Designing a minibinder against Flavobacterium CsgE

The surface this binder covers on CsgE, a curli production assembly/transport component from Flavobacterium, has three main parts: a leucine-rich loop near the N-terminus, a short strand, and one face of a helix with aromatic and polar side chains. The binder is an 81-residue protein of three helices. All structures and binding effects described here come from computation, with no measurement behind them.

Target sequence: MKEVPEDGLELTGLVFDETKTKFGKDFYDLFYTEYGKINKKANKIVKLTEELTIGRNTKMTIFVDTDMISEFIIKPDEDYLTYMAQESANAVFKHFKNLERQSEQIIRY

Starting binder: NRELARLFIRHARFVRRRGDYEGMVNALLYMVRLIRDPAIRRQARRDLRELVRAFRRDPSDERFDELIDFGRRIIRRYLAQ

The two are predicted to dock like this:
Amino acid sequence: MKEVPEDGLELTGLVFDETKTKFGKDFYDLFYTEYGKINKKANKIVKLTEELTIGRNTKMTIFVDTDMISEFIIKPDEDYLTYMAQESANAVFKHFKNLERQSEQIIRY
Amino acid sequence: NRELARLFIRHARFVRRRGDYEGMVNALLYMVRLIRDPAIRRQARRDLRELVRAFRRDPSDERFDELIDFGRRIIRRYLAQ
Repeated sequence: MKEVPEDGLELTGLVFDETKTKFGKDFYDLFYTEYGKINKKANKIVKLTEELTIGRNTKMTIFVDTDMISEFIIKPDEDYLTYMAQESANAVFKHFKNLERQSEQIIRY
Repeated sequence: NRELARLFIRHARFVRRRGDYEGMVNALLYMVRLIRDPAIRRQARRDLRELVRAFRRDPSDERFDELIDFGRRIIRRYLAQ
């Protein structure tokens, strides 16, 4: 059960798209779907960025705020992109669990 | 903050195509949170709440366009410097 703030507004599931290529955008779409299934309570910003590399390849980087969580080369292969989207969403989820564990070790007032 | 406006518009188009209206609300809330002036931020949050309530009652293209317009105004007026 999700606790709703007083005004009914709660930041959930925001993923910014800084992809540059068609396959990068395809990955963004897949990641957004997988992330939404797993991270319903996340209140941090996820950003997907894509950098051109030497040649015609691009490198996808996934950030949570300023932390780089995942980095890999985009390939024009739907099965590969699907797998990487699932793995990247899992990596972000694990990152959130780690942050929660760190927060519990710090006295909160 | 021209980069933020570009990201917002890309996000708005994406979530509109998918019918993911919660994603639009998330983007707007993020923009409002970036407003530096507390009084302006509070008013913007109240305005957003009203727009979101109207959209949730009537999830039409017109109400979605109002959400887009709100976000563009926030970025232009309070975040673009």

At the start, binder helix 1 lies across the target's strand and helix, while helices 2 and 3 cover the loop. Every swap is in the binder, and each variant is built on and compared with the parent sequence, meaning the best design so far.

1. N26E underperforms in silico by a wide margin. Binder Asn26, in helix 2, rests against target Leu11 and Thr12 and hydrogen bonds to both the backbone and side chain of Thr12. With glutamate, no reliable complex is predicted. A longer, charged side chain that cannot donate hydrogen bonds probably fits poorly so close to the loop.

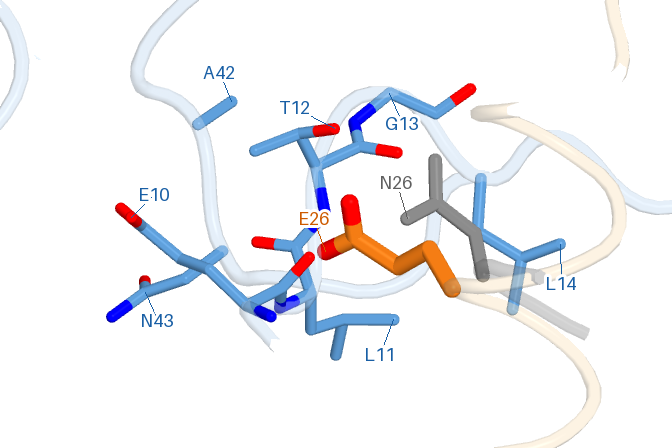
N26E is laid onto the parent's pose, with the old side chain gray, the new one orange, and target residues including Leu11 and Thr12 blue. In every panel, a dashed line is a polar contact in that particular model; the text counts only contacts that most of the models share.

2. R18K+G23A+A27I+M31R brings a large predicted loss. Binder Arg18 forms a salt bridge with target Asp29 and a hydrogen bond with Thr33, while the other three positions only graze target Tyr32, Leu14 and Phe16, respectively. The variant has no dependable binding mode. Added bulk or charge beside those hydrophobic residues may be responsible, but no swap is isolated.

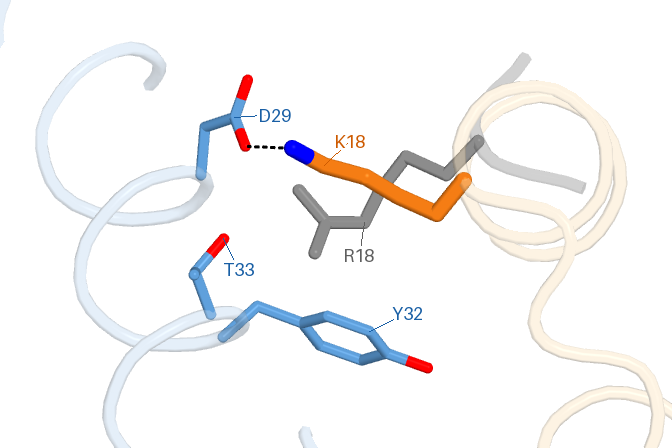
R18K is shown with target Asp29, Tyr32 and Thr33.

3. R10F is predicted to bind much worse. Binder Arg10, in helix 1, pairs with target Asp17 and hydrogen bonds to the backbone of target Thr19. Phenylalanine can do neither, and the binder's placement becomes uncertain. Those polar links apparently outweigh any repulsion between the arginine and nearby target Lys25.

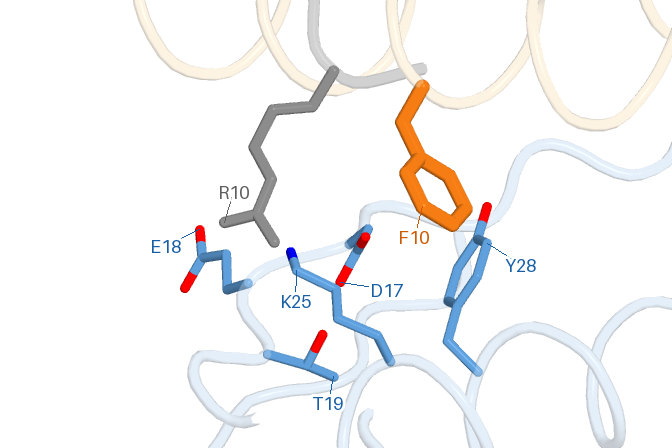
R10F is shown near target Asp17, Thr19 and Lys25.

4. For L7K+L29Y, the predicted effect is strongly negative. Binder Leu7 lies against target Phe16 and Glu18, and binder Leu29 against target Leu9, Glu10 and Leu11. No convincing complex emerges once both are replaced. Charge beside the phenylalanine or a bulky ring against the loop could each account for this.

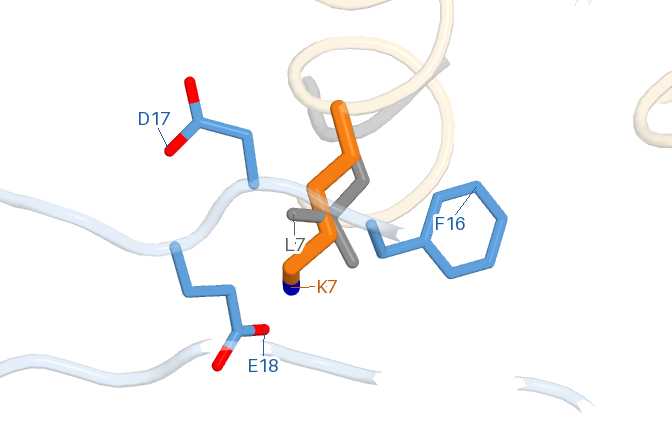
L7K is overlaid on the parent's pose beside target Phe16, Asp17 and Glu18.

5. E22Q+N26S outperforms in silico and becomes the parent sequence. Binder Glu22 has no lasting target contact, whereas Gln22 hydrogen bonds to the backbone of target Glu10. Binder Ser26 keeps the bond to the target's Thr12 backbone and adds one to its Glu10 backbone. Neutral hydrogen-bonding groups seem to suit this loop, though the credit cannot be divided between the swaps.

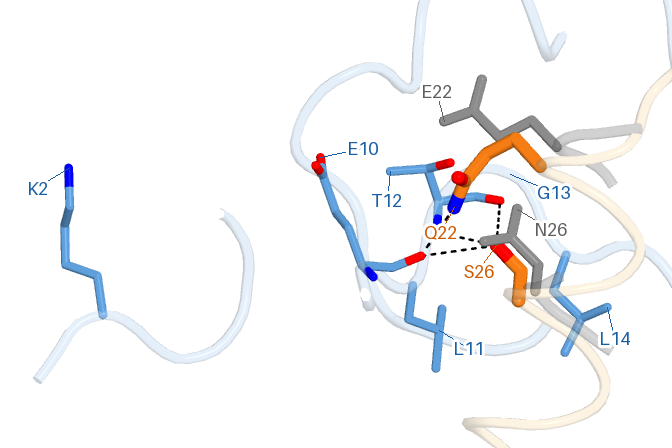
E22Q+N26S is shown along target Glu10, Leu11 and Thr12.

6. E3R gives a predicted gain and is carried forward. Binder Glu3, early in helix 1, sits near target Glu18, putting two negative charges together. Arginine forms a salt bridge with that same glutamate, so the gain most likely comes from turning repulsion into attraction.

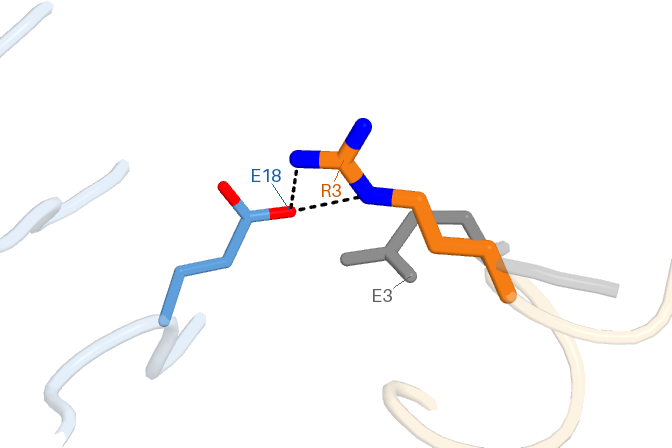
E3R is shown with target Glu18.

7. R18K leaves predicted binding about level, so the parent sequence stays. Lysine preserves the salt bridge to target Asp29 but gives up arginine's contacts with target Tyr32 and Thr33. Those extra contacts appear to add little, and this swap alone is unlikely to explain variant 2.

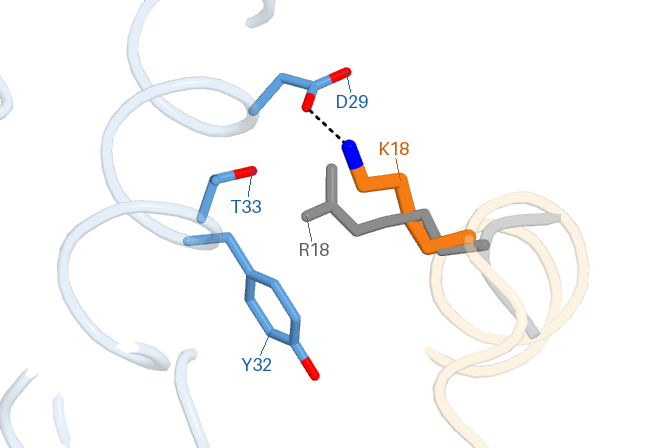
R18K appears beside target Asp29, Tyr32 and Thr33.

8. L7M+R18M+V25T+Y30W underperforms badly in silico. In the parent, binder Tyr30 nestles against target Leu14, Phe16 and Ile45, binder Leu7 touches target Glu18, and binder Val25 skims the loop. The variant cannot be placed with confidence. Tryptophan may overfill the tyrosine's site, and methionine cannot keep binder Arg18's salt bridge, but the causes remain entangled.

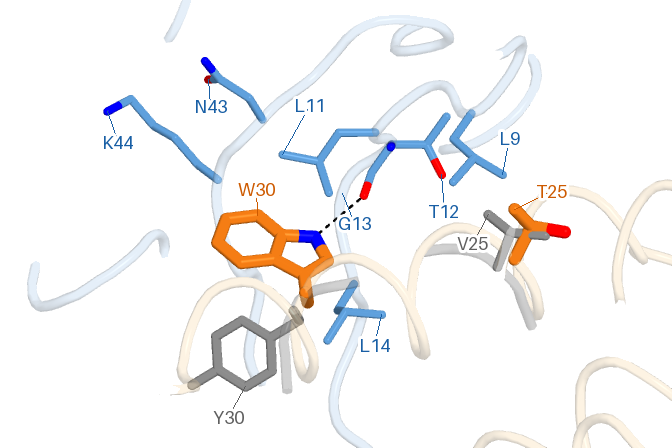
V25T+Y30W is shown with target Leu9, Leu11, Leu14 and Asn43.

9. M31L+V32I+R49F+R57A is predicted to bind better, and all four swaps join the parent sequence. Only binder position 49, in helix 3, steadily touches the target, lying against its Asp7 as either arginine or phenylalanine. Elsewhere, binder Arg56 loses a hydrogen bond to the backbone of target Gly8. The contacts do not explain the gain, which might arise within the binder's own fold.

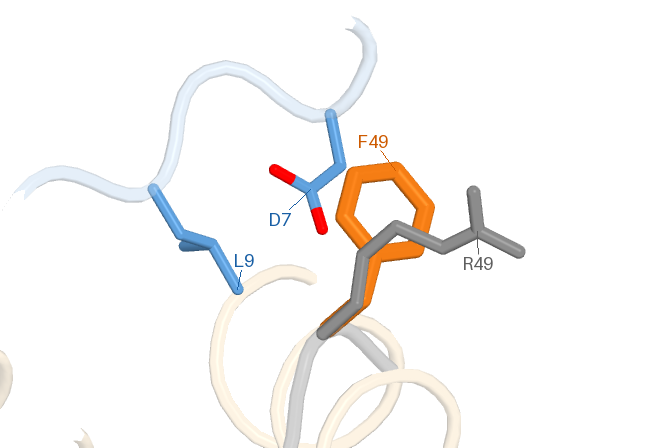
R49F is shown next to target Asp7 and Leu9.

10. I9E produces a large predicted loss. Neither side chain at binder position 9 holds a target contact, although binder Gln22 loses a hydrogen bond it makes to target Thr12 in the parent. That hardly accounts for so large an effect. Possibly a charge at this hydrophobic position disturbs how the binder's helices fit together.

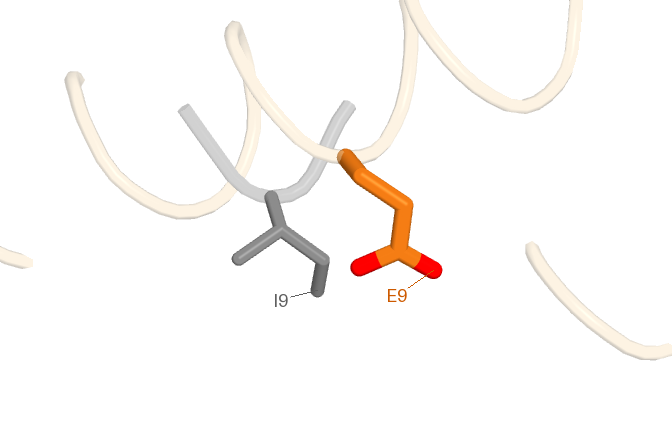
I9E is shown with no target residue near enough to draw.

11. R18K, tried on the updated parent sequence, makes no clear predicted difference and is not kept. Here binder Arg18 hydrogen bonds to target Thr33, while lysine pairs with target Asp29 instead. This looks like an even exchange of polar contacts.

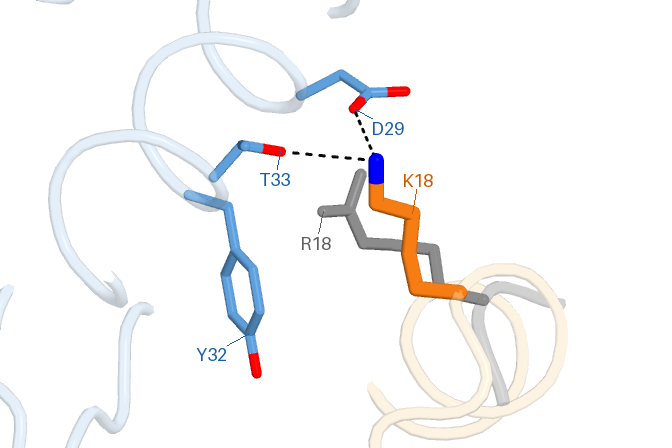
Target Asp29, Tyr32 and Thr33 are drawn around R18K.

12. With V25I, the predicted effect is roughly neutral, and valine stays. Binder Val25 brushes target Leu9, and isoleucine brushes target Glu10 as well. One more carbon at this fringe position probably buries too little surface to matter.

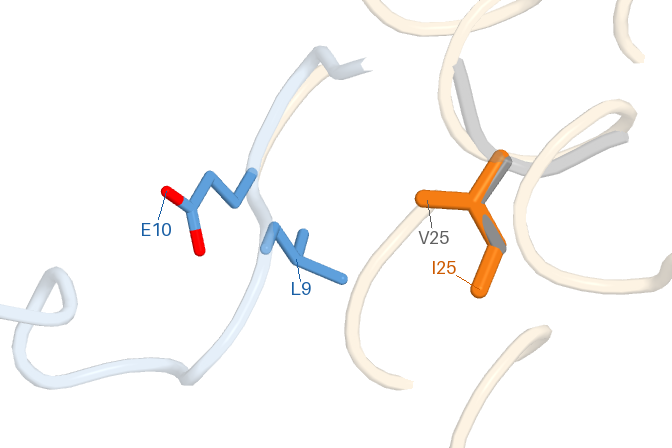
V25I is shown near target Leu9 and Glu10.

13. R10K+F14I+S26Q+Y30S is predicted to bind far worse. Binder Phe14 lies on target Tyr28, Asp29 and Tyr32, and binder Tyr30 covers the patch around target Leu14. The variant removes both rings, shortens the partner of target Asp17 and lengthens the side chain facing target Thr12. Any of these could contribute to its lack of a well-defined complex.

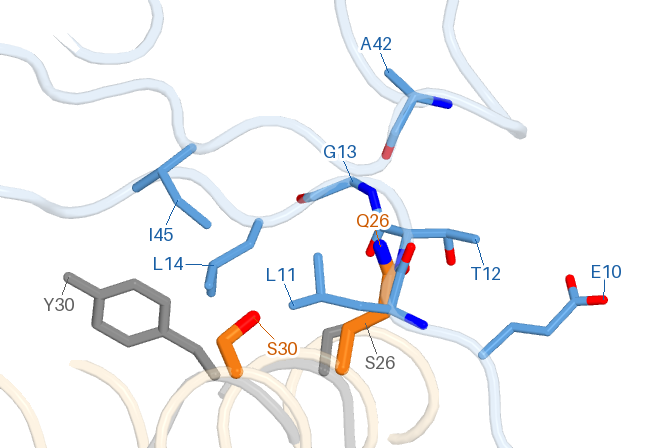
S26Q+Y30S is laid onto the parent's pose near target Thr12, Leu14 and Ile45.

14. R2P+R18H+Q22E+S26N has a strongly negative predicted effect. It undoes variant 5, replacing two binder residues that hydrogen bond to the target loop, and changes the partner of target Thr33. No trustworthy placement results. Since the starting binder accommodates Glu22 and Asn26, the histidine or proline may share the blame, although binder Arg2 has no regular target contact.

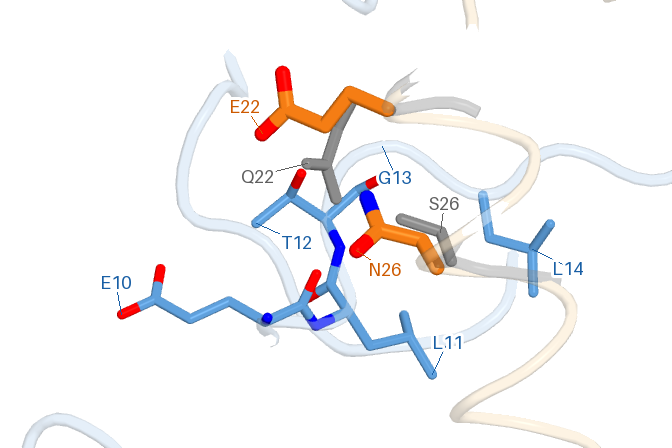
Q22E+S26N is overlaid on the parent's pose beside target Glu10, Leu11 and Thr12.

15. R10A+A12L+F14R+F49R leads to a steep predicted loss. Alanine cannot reproduce binder Arg10's links to target Asp17 and Thr19, and F14R removes the ring lying on the target's tyrosines. Both are plausible reasons why no settled complex is found. The swaps at binder position 12, off the interface, and position 49, beside target Asp7, cannot be excluded.

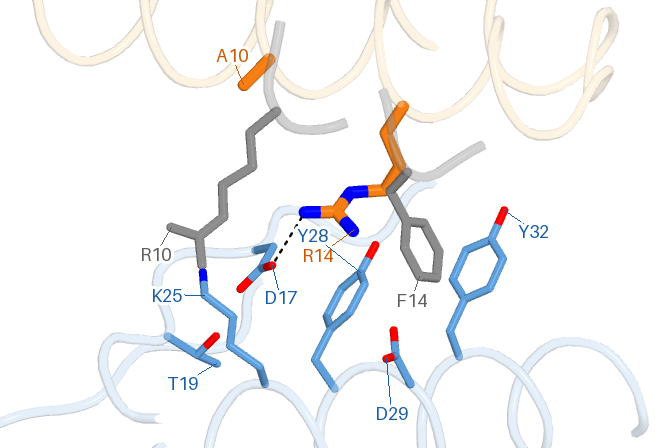
R10A+F14R is shown with target Asp17, Thr19, Tyr28 and Tyr32.

16. L7P+S26N+L29F+R45K greatly underperforms the parent sequence in silico. Binder Arg45 normally pairs with target Asp7 and hydrogen bonds to the backbone of target Leu9, while binder Ser26 and Leu29 hold the same loop. All three change, and proline may distort helix 1 beside target Glu18. The binding mode is left unresolved, with no single cause identifiable.

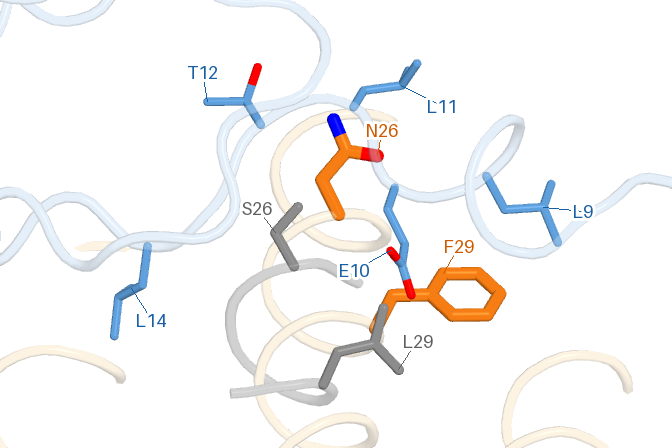
S26N+L29F is shown along target Leu9, Glu10, Leu11 and Thr12.

17. L7I+R10G+L29F+R33S is predicted to bind much worse. Glycine removes binder Arg10's side chain, and serine is probably too short to keep binder Arg33's hydrogen bond to the backbone of target Asn43. No reliable arrangement emerges. Variant 3 makes R10G a reasonable suspect, but the swaps facing target Glu18 and the loop may also count.

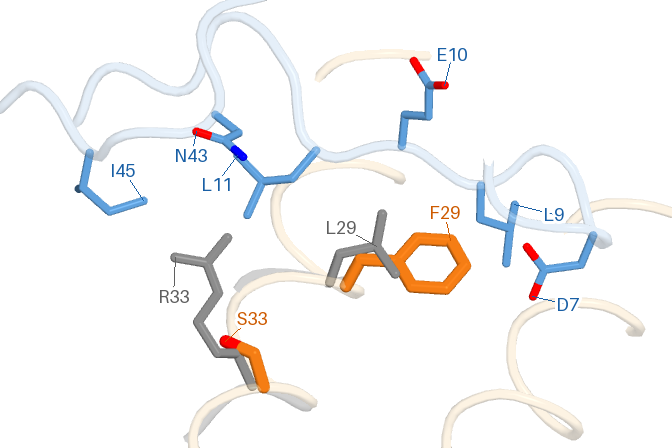
L29F+R33S is laid onto the parent's pose near target Leu9, Leu11 and Asn43.

The best design overall is variant 9, which carries E3R+E22Q+N26S+M31L+V32I+R49F+R57A. It is predicted to bind far better than the starting binder, and its interface is modelled with confidence.

Final binder: NRRLARLFIRHARFVRRRGDYQGMVSALLYLIRLIRDPAIRRQARRDLFELVRAFRADPSDERFDELIDFGRRIIRRYLAQ

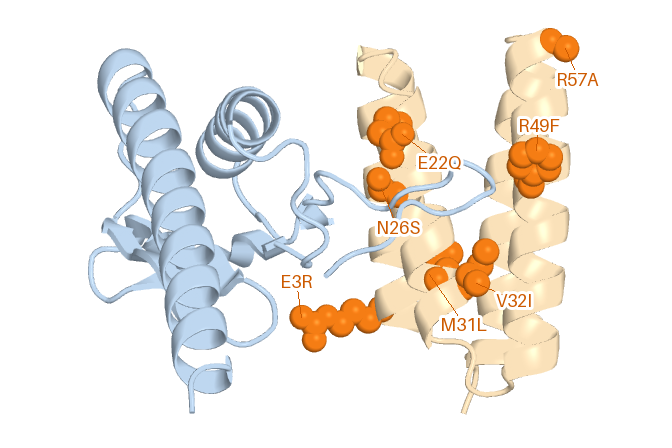
The final complex shows the target in pale blue and the binder in pale orange, with side chains that differ from the start as orange spheres.

Along helix 1, the predictions favor positive side chains facing the target's acidic residues: binder Arg3 at target Glu18, binder Arg10 at target Asp17, and either arginine or lysine at binder position 18, near target Asp29 and Thr33. Rings cover the hydrophobic patches in the best model, with binder Phe14 on target Tyr28 and Tyr32, and binder His11 and Tyr30 on target Leu14 and Phe16, although none is tested alone.

At the target loop, the predictions favor neutral hydrogen-bonding residues, namely binder Gln22 together with the small Ser26. Binder Leu29, Leu48 and Val52 supply aliphatic contacts around target Leu9, and binder Arg45 pairs with target Asp7. The clearest things they disfavor in the binder are glutamate at position 26, phenylalanine in place of Arg10, and glutamate in place of Ile9, even though that position lies off the interface. Changing many established contacts at once also tends to bring large predicted losses.